Interviewer: The target is a pentapeptide repeat-containing protein from Actinomycetota, possibly just one domain of it: MPNPPAEATDEHFRNEDWYAADLAGARFVDCVFTDVDLTEARTSAALFENCTFHGGRFNASTHVGSAFVGCDFRRTNFFDATFEGCKLSGTEFSGCTLRPLKVIGGVWRGVSLRGANLSRLDLSGLDLRDADLSLADLTDAVLRDARLGGATVQETTLHGTDLRGAELDRVDLTVASLRGTKLDLAGAVMLAELHGADVDSV

The starting binder is a 117-residue nanobody, numbered sequentially along its chain: QVQLQESGGGLVEAGGSLRLSCLGSGLSDDIFAMGWFRQAPGKEREFVASIVWSNDRTNYADSVKGRFTISRDNAKNTVYLQMSSLKPEDTAVYYCAGLDDDAPFVWGQGTQVTVSS

In silico complex, binder last:
């Protein structure tokens, strides 16, 4: 019977059972969620701003046009979750389960996915500008037409990763692990120039 | 600065139709969703419908599903809410809301919809 509130500020929710809850239009600001069960929950046009999540469950949850801005997800489970057209700017994931995950568009600018296992995910068209992908595993991931300008890729695994059409401005691919990485011509030129080549200079 | 302007509200008999419009100005290329909310007297503002900018995915509150349709005109930065089979309980001030790089939500001024029985 307990339902999530429509709005909350500076509250701590502990061990709440919000299984399959409908959080349309909900607004949470500066809240902490500890072991909250959001399995199969739905958000649409919802806002989570500066919220921290400890050890909760987002399994099979669906998020459409929702914002998780400046949030901190720690040891949180997103198995089979869907994010469609969501804003995750400045949000950090640490120790989270992120596979499988369906991501359809959205603005994930400045997100931290440090050390995350993102292998085989389809992140096509996603805005990942200024993201921290250090130590992340993107093996066989698809990032076609993604915006990666300014992303950090220190020791990132890009084996078989499809980067064709990706915007790679200010991305230092020389510090990532490349094997079978798919690049278009612009990406290949950029990589050559990072290694000191002077491509097509007239 | 983002500004939203609603129009199209008015008085209508039950069973009737209205089309609301929301014109946005100052929107950045980073807009990711827009939607409609409503507030009846003495009630909290509630979600009505939303549309995701990147793929036109729509979502509706259960109370309006099948009766309301959200759509947009990308060239005009305009979002529409086509309302049909209106009921007296749809009476409310309807607000357009926008989500872009400026968090939190940006709200319009609201337009009154009144459905007489």
């Amino acid at each position: 019977m307990p339902n999530p509130p429509a709005e909350a500020t500076d509250e701590h929710f502990r061990n709440e059972d919000w299984y399959a809850a409908d959080l349309a239009g909900a607004r949470f600001v500066d809240c902490v969620f500890t072991d909250v069960d959001l399995t199969e929950a739905r958000t649409s046009a919802a806002l989570f701003e500066n919220c921290t999540f400890h050890g909760g469950r987002f399994n099979a949850s669906t998020h459409v046009g929702s914002a998780f801005v400046g949030c901190d997800f720690r040891r949180t489970n997103f198995f089979d979750a869907t994010f469609e057209g969501c804003k995750l700017s400045g949000t950090e994931f640490s120790g989270c389960t992120l596979r499988p995950l369906k991501v359809i568009g959205g603005v994930w600018r400045g997100v931290s996915l440090r050390g995350a296992n993102l292998s085989r995910l389809d992140l096509s068209g996603l805005d990942l500008r200024d993201a921290d992908l250090s130590l992340a595993d993107l093996t066989d991931a698809v990032l076609r037409d993604a915006r990666l300008g300014g992303a950090t890729v220190q020791e990132t695994t890009l084996h078989g990763t499809d980067l064709r059409g990706a915007e790679l401005d200010r991305v230092d691919l020389t510090v990532a692990s490349l094997r079978g990485t798919k690049l278009d011509l612009a990406g290949a030129v950029m990589l050559a120039e990072l290694h000191g080549a002077d491509v097509d200079s007239v | 600065q983002v500004q939203l302007q609603e129009s199209g509200g008015g008085l209508v008999e039950a069973g009737g139709s209205l089309r609301l419009s929301c014109l946005g100005s100052g929107l950045s290329d980073d807009i990711f969703a827009m939607g409609w909310f409503r507030q009846a007297p003495g009630k909290e503002r509630e979600f009505v419908a939303s549309i995701v900018w990147s793929n036109d995915r729509t979502n509706y509150a259960d109370s309006v599903k099948g009766r309301f349709t959200i759509s947009r005109d990308n060239a005009k930065n305009t979002v529409y809410l086509q309302m049909s089979s209106l009921k007296p309980e749809d009476t409310a001030v309807y607000y357009c809301a926008g989500l872009d790089d400026d968090a939190p939500f940006v709200w319009g001024q609201g337009t009154q919809v009144t459905v007489s029985s």

What does the site look like?

Designer: It spans strands and loops of the target. Small residues such as A45, A67 and G85 lie among hydrophobic ones, including V64, I104 and V107, and charged ones, including E84, K87 and R129. The structures are models, so every effect on binding is a prediction. Each variant is compared with the template, the best design so far. Initially that is the starting nanobody, which has no reliable pose.

Interviewer: Is combining D30G in CDR1 with V52A and N59K in CDR2 likely to harm binding?

Designer: Yes, it is likely harmful, so the template stays. The mutations remove an acid, shrink a hydrophobic side chain and add a positive charge. Neither design docks convincingly, so contacts cannot explain the drop.

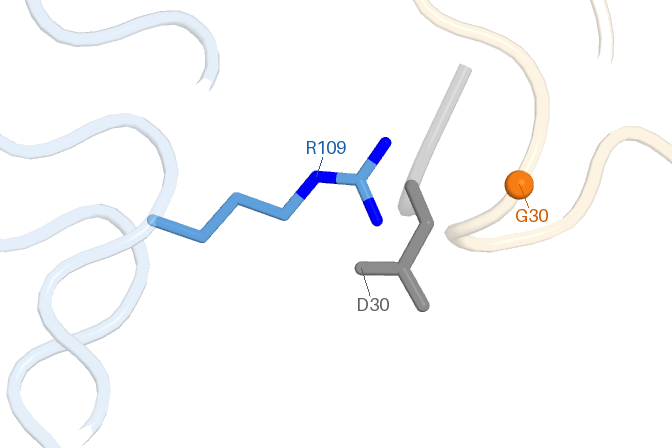
D30G near target R109, with the old binder laid onto the new pose, the old side chain gray, the new one orange and target residues blue. Each close-up shows one of several predicted models, with close polar atoms joined by dashes; a bond that most other predictions lack is treated as absent in the text.

Interviewer: Suppose F32I were introduced into CDR1. What would happen?

Designer: Binding would likely improve, and this becomes the template. A credible pose emerges, with I32 resting against the target's G85, K87 and V107. A compact, branched hydrophobic side chain may fit there more easily than an aromatic ring.

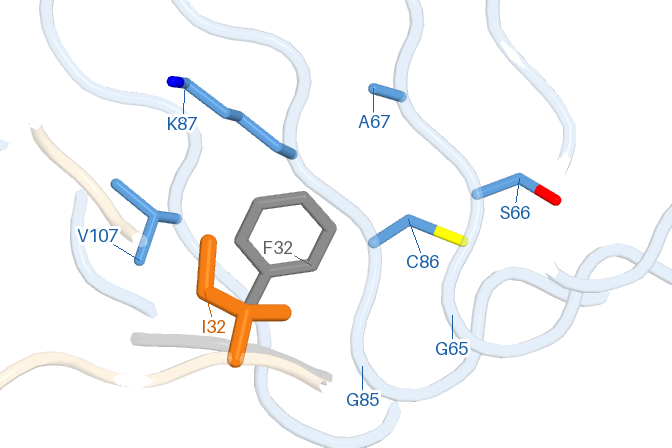
F32I with target G85, K87 and V107.

Interviewer: I'm worried L99N in CDR3 might wreck binding. Should I be?

Designer: Yes, binding is predicted to worsen sharply. L99 lies against the target's A67 and K87, and with asparagine the pose becomes uncertain. A shorter, polar amide is probably a poor partner for alanine's methyl group and lysine's hydrocarbon stem.

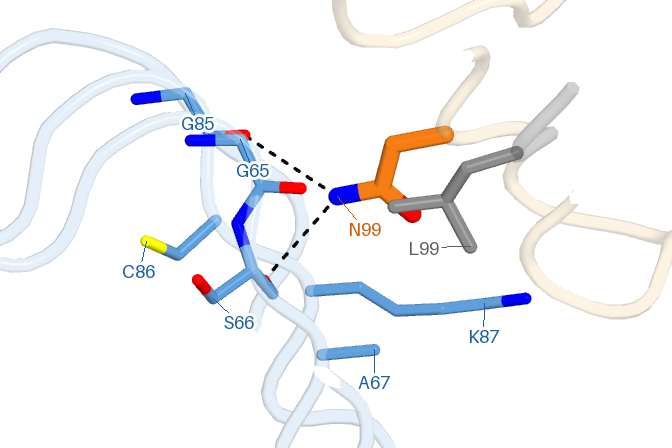
L99N with target A67 and K87.

Interviewer: Choose one label for N55S, L99F and D100H together: beneficial, detrimental or neutral.

Designer: Detrimental, and strongly so in the prediction. In the template, N55 in CDR2 hydrogen-bonds to target E84, L99 provides its packing, and the backbone of D100 in CDR3 hydrogen-bonds to target K87. The variant has no dependable pose. Serine may be too short or phenylalanine too bulky, but their effects cannot be separated.

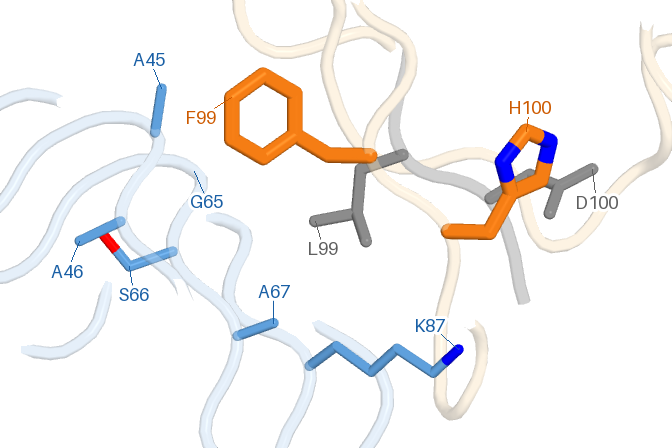
L99F and D100H near target A67 and K87, with the variant laid onto the earlier design's pose.

Interviewer: Should I32T be avoided?

Designer: Yes, predicted binding drops steeply. I32 contacts target G85, K87 and V107, whereas threonine leaves the docking unresolved. It is also branched, but smaller and carries a hydroxyl, which suggests this spot needs enough nonpolar surface as well as the branch.

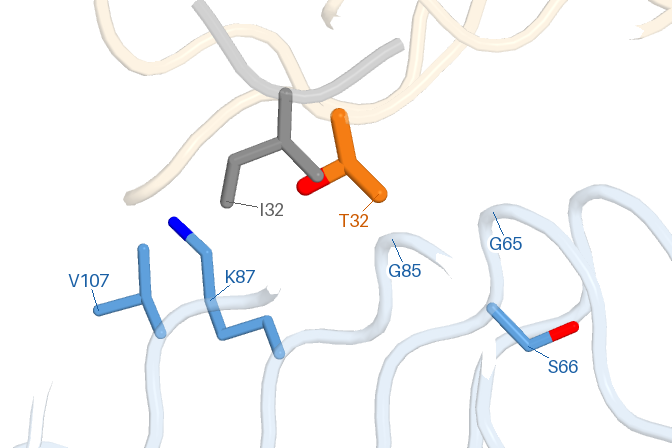
I32T with target G85, K87 and V107.

Interviewer: Is the S54F variant, in CDR2, an upgrade or a downgrade?

Designer: A large predicted upgrade, and the new template. Serine makes no consistent contact, while phenylalanine lies against the target's I104 and G105. Glycine leaves the backbone accessible, so the ring can plausibly cover it and bury the neighboring isoleucine's hydrophobic surface too.

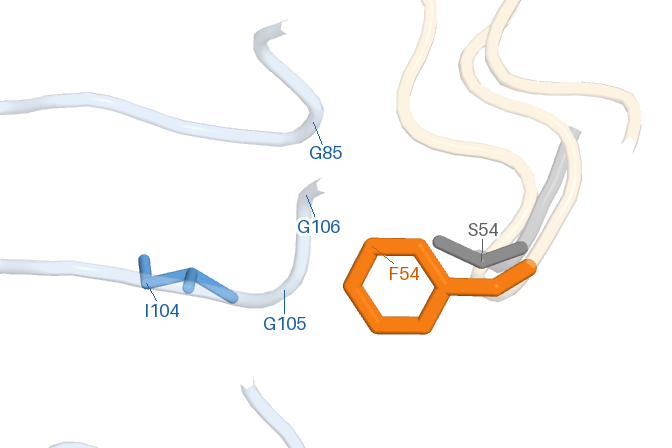
S54F with target I104 and G105.

Interviewer: Is V52N likely to be harmful?

Designer: Yes, likely very harmful. V52 sits against target G85, and the asparagine variant has no trustworthy pose. Valine can fit closely against a glycine, whereas an amide would probably give up water there without finding good replacement hydrogen bonds.

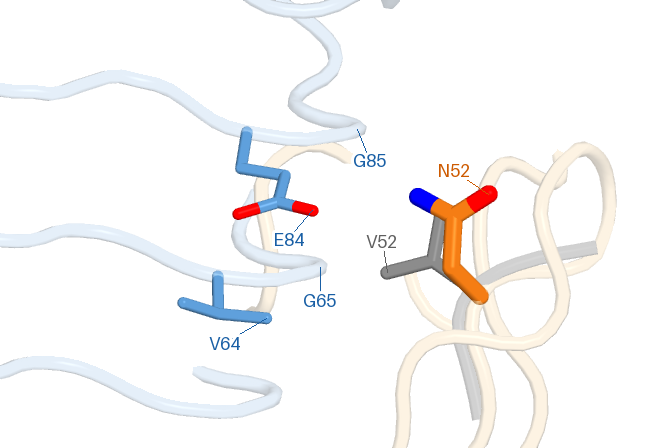
V52N near target G85, with the variant laid onto the earlier design's pose.

Interviewer: What would happen if R57M were introduced into CDR2?

Designer: Binding would probably weaken a great deal. R57 lies along the target's V64 and E84 and forms a salt bridge with E84. Methionine still touches E84 but loses the bridge and V64. Elsewhere, binder I32 picks up contact with target G85, while framework F47 leaves target S44. A long, uncharged side chain apparently cannot replace arginine.

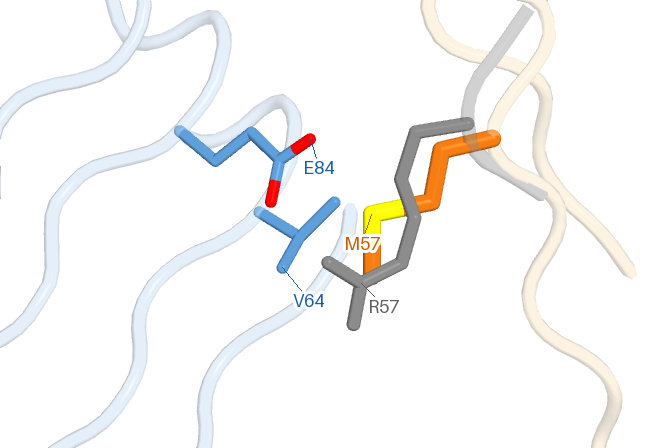
R57M with target V64 and E84.

Interviewer: Should I worry about R57H, N59Y and L99A together?

Designer: Yes, expected binding is far worse, and no clear pose remains. The mutations replace the arginine paired with target E84, the asparagine that touches and hydrogen-bonds to target S44, and the leucine against target A67 and K87. Any of these could contribute.

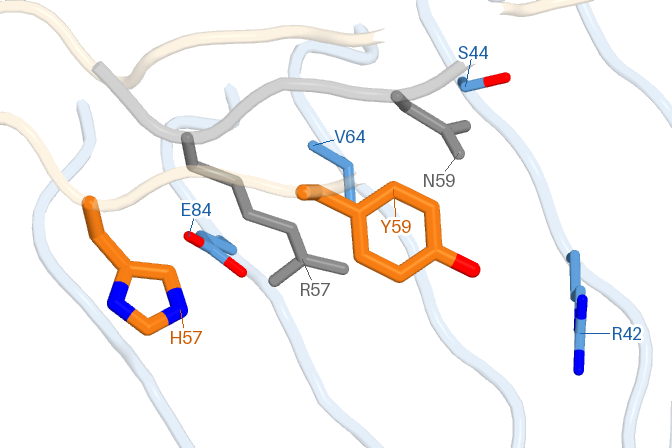
R57H and N59Y with target S44, V64 and E84.

Interviewer: Which label fits I32V, R57I and D101W together: beneficial, detrimental or neutral?

Designer: Detrimental, by a wide predicted margin, with no settled pose. Valine trims the side chain against target K87 and V107, and isoleucine cannot form the salt bridge to target E84. In the template, D101 in CDR3 hydrogen-bonds through its backbone to target K87, touches V107 and pairs with R129, although the like-charged D127 is close. Tryptophan removes that repulsion and the attraction alike, but its own effect is not isolated.

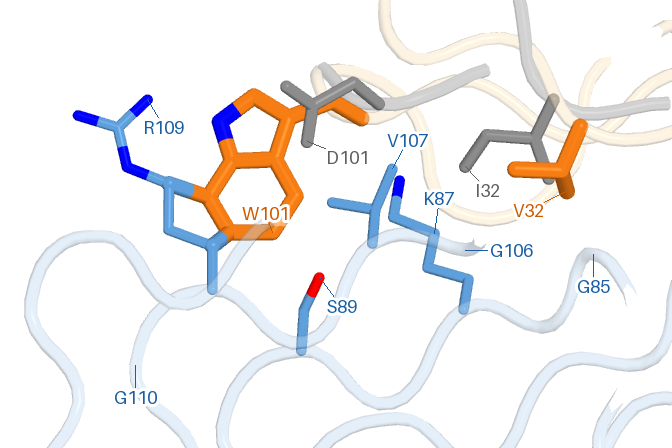
D101W and I32V with target K87, V107 and R109.

Interviewer: Is L99Q one to avoid?

Designer: Yes, modeled binding falls a long way. Glutamine hydrogen-bonds to the backbone of target A67, but leucine's packing on A67 and K87 disappears, as does the contact between binder F105 and target A45. The new bond seemingly cannot repay the lost nonpolar fit.

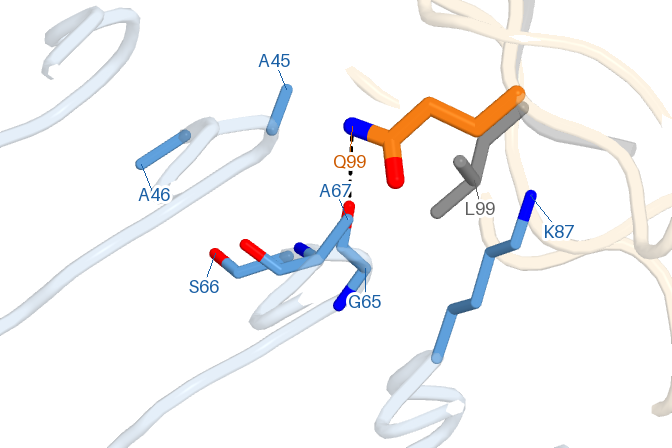
L99Q with target A45, A67 and K87.

Interviewer: Is R57G an upgrade or a downgrade?

Designer: A major downgrade in the prediction. Glycine only grazes target E84, with no salt bridge and no contact with V64. Binder I32 again gains target G85, evidently too little to compensate. Together with the methionine result, this suggests that arginine's charge and reach matter.

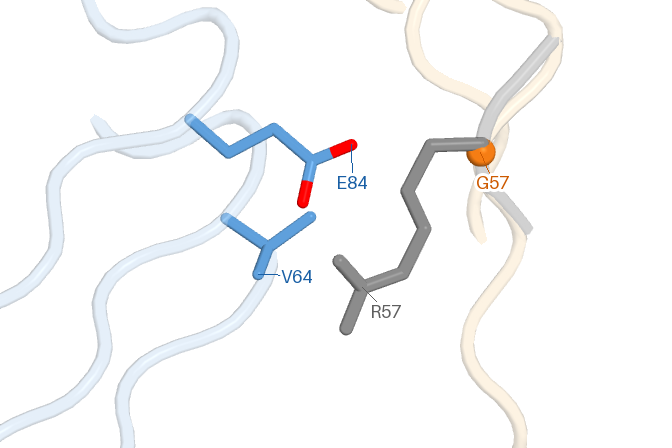
R57G with target V64 and E84.

Interviewer: Are D100F, A103E and F105W, all in CDR3, likely to be harmful together?

Designer: No, they are likely beneficial, and all three enter the template. Binder positions 100 and 103 keep their backbone hydrogen bonds to target K87. W105 retains phenylalanine's packing on target A45 and L47 and also reaches R27. Meanwhile, binder D30 loses its salt bridges to target R129 and R147, and binder D101 leaves target V107. The larger ring could explain the gain, but no variant tests it alone.

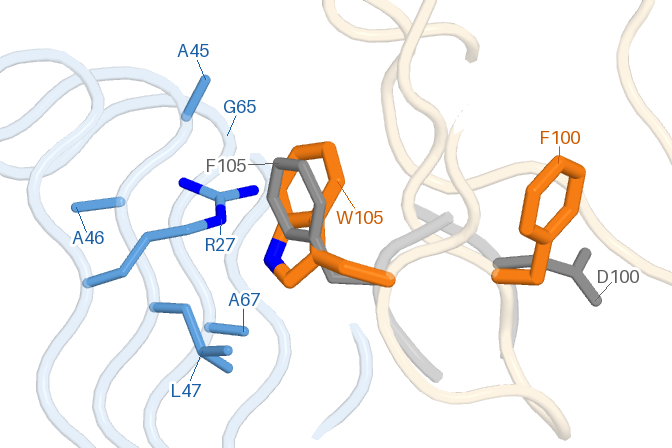
F105W and D100F with target R27, A45, L47 and A67.

Interviewer: Suppose N55A were introduced. What then?

Designer: Binding would probably weaken. N55 hydrogen-bonds to target E84, which alanine hardly brushes. Binder F47 also loses target S44, and binder W105 loses target R27. The hydrogen bond may therefore help position the nanobody as a whole.

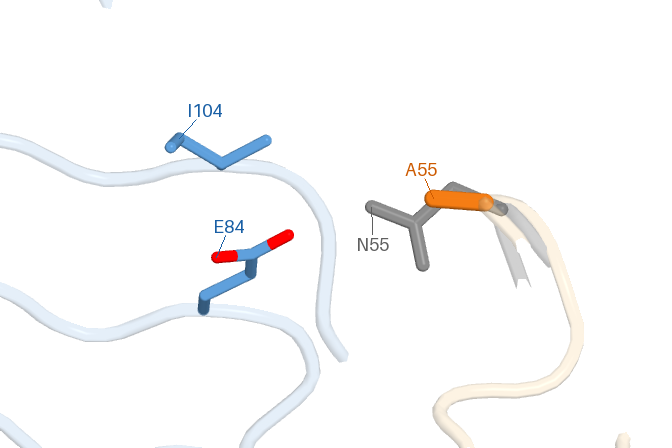
N55A with target E84 and I104.

Interviewer: I'm concerned V52A, F54M and N59M might spoil binding. Should I be?

Designer: Yes, binding is predicted to be much worse, and the pose is no longer reliable. In the template, V52 meets target G85, F54 covers target I104 and G105, and N59 rests on target S44 and V64. All the replacements are nonpolar, so hydrophobicity alone seems insufficient, though no single mutation can be blamed.

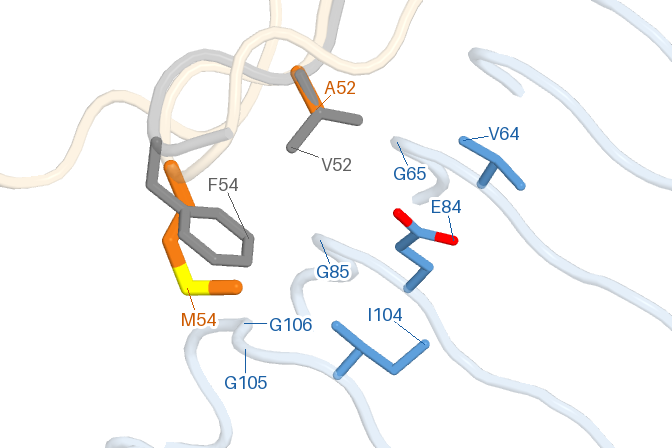
F54M and V52A near target G85, I104 and G105, with the variant laid onto the earlier design's pose.

Interviewer: Would you label L99D beneficial, detrimental or neutral?

Designer: Detrimental, with a large predicted loss. Leucine's packing on target A67 and K87 gives way to an uncertain pose. An acid might seem suited to a lysine, but as with asparagine and glutamine, the result suggests this spot prefers a hydrocarbon side chain.

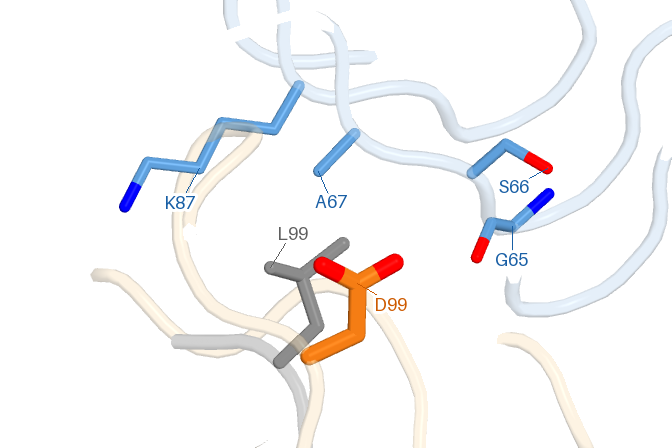
L99D near target A67 and K87, with the variant laid onto the earlier design's pose.

Interviewer: Which design is best overall?

Designer: The one carrying F32I, S54F, D100F, A103E and F105W. It is predicted to bind far better than the start, with a confidently modeled interface.

Its sequence is: QVQLQESGGGLVEAGGSLRLSCLGSGLSDDIIAMGWFRQAPGKEREFVASIVWFNDRTNYADSVKGRFTISRDNAKNTVYLQMSSLKPEDTAVYYCAGLFDDEPWVWGQGTQVTVSS

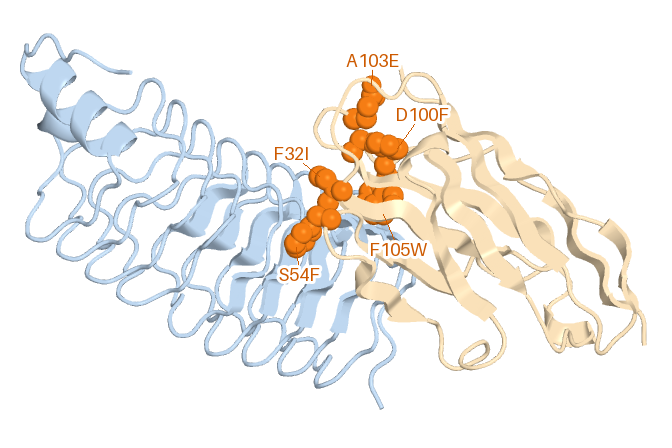
The whole final complex, with the target pale blue, the binder pale orange and the side chains that differ from the start shown as orange spheres.

Interviewer: What does this target want from a binder?

Designer: The predictions favor closely fitting nonpolar side chains: isoleucine at binder position 32 against target K87 and V107, valine at 52 against G85, an aromatic ring at 54 over I104 and G105, and leucine at 99 against A67 and K87. They also favor polar partners for target E84, with the binder's R57 supplying a salt bridge and its N55 a hydrogen bond.

In CDR3, the backbone at 100, 101 and 103 hydrogen-bonds to target K87, D101 pairs with target R129, and W105 covers target R27, A45 and L47. Binder N59 and the framework aromatics F37, F47 and W107 complete the interface around target A24, G25, R27, S44, A45 and V64. These contacts are less certain as requirements, because none of those binder positions is changed alone.

The predictions argue against polar replacements at binder positions 32, 52 and 99, a return to phenylalanine at 32, and removing either the charge at 57 or the hydrogen-bonding group at 55.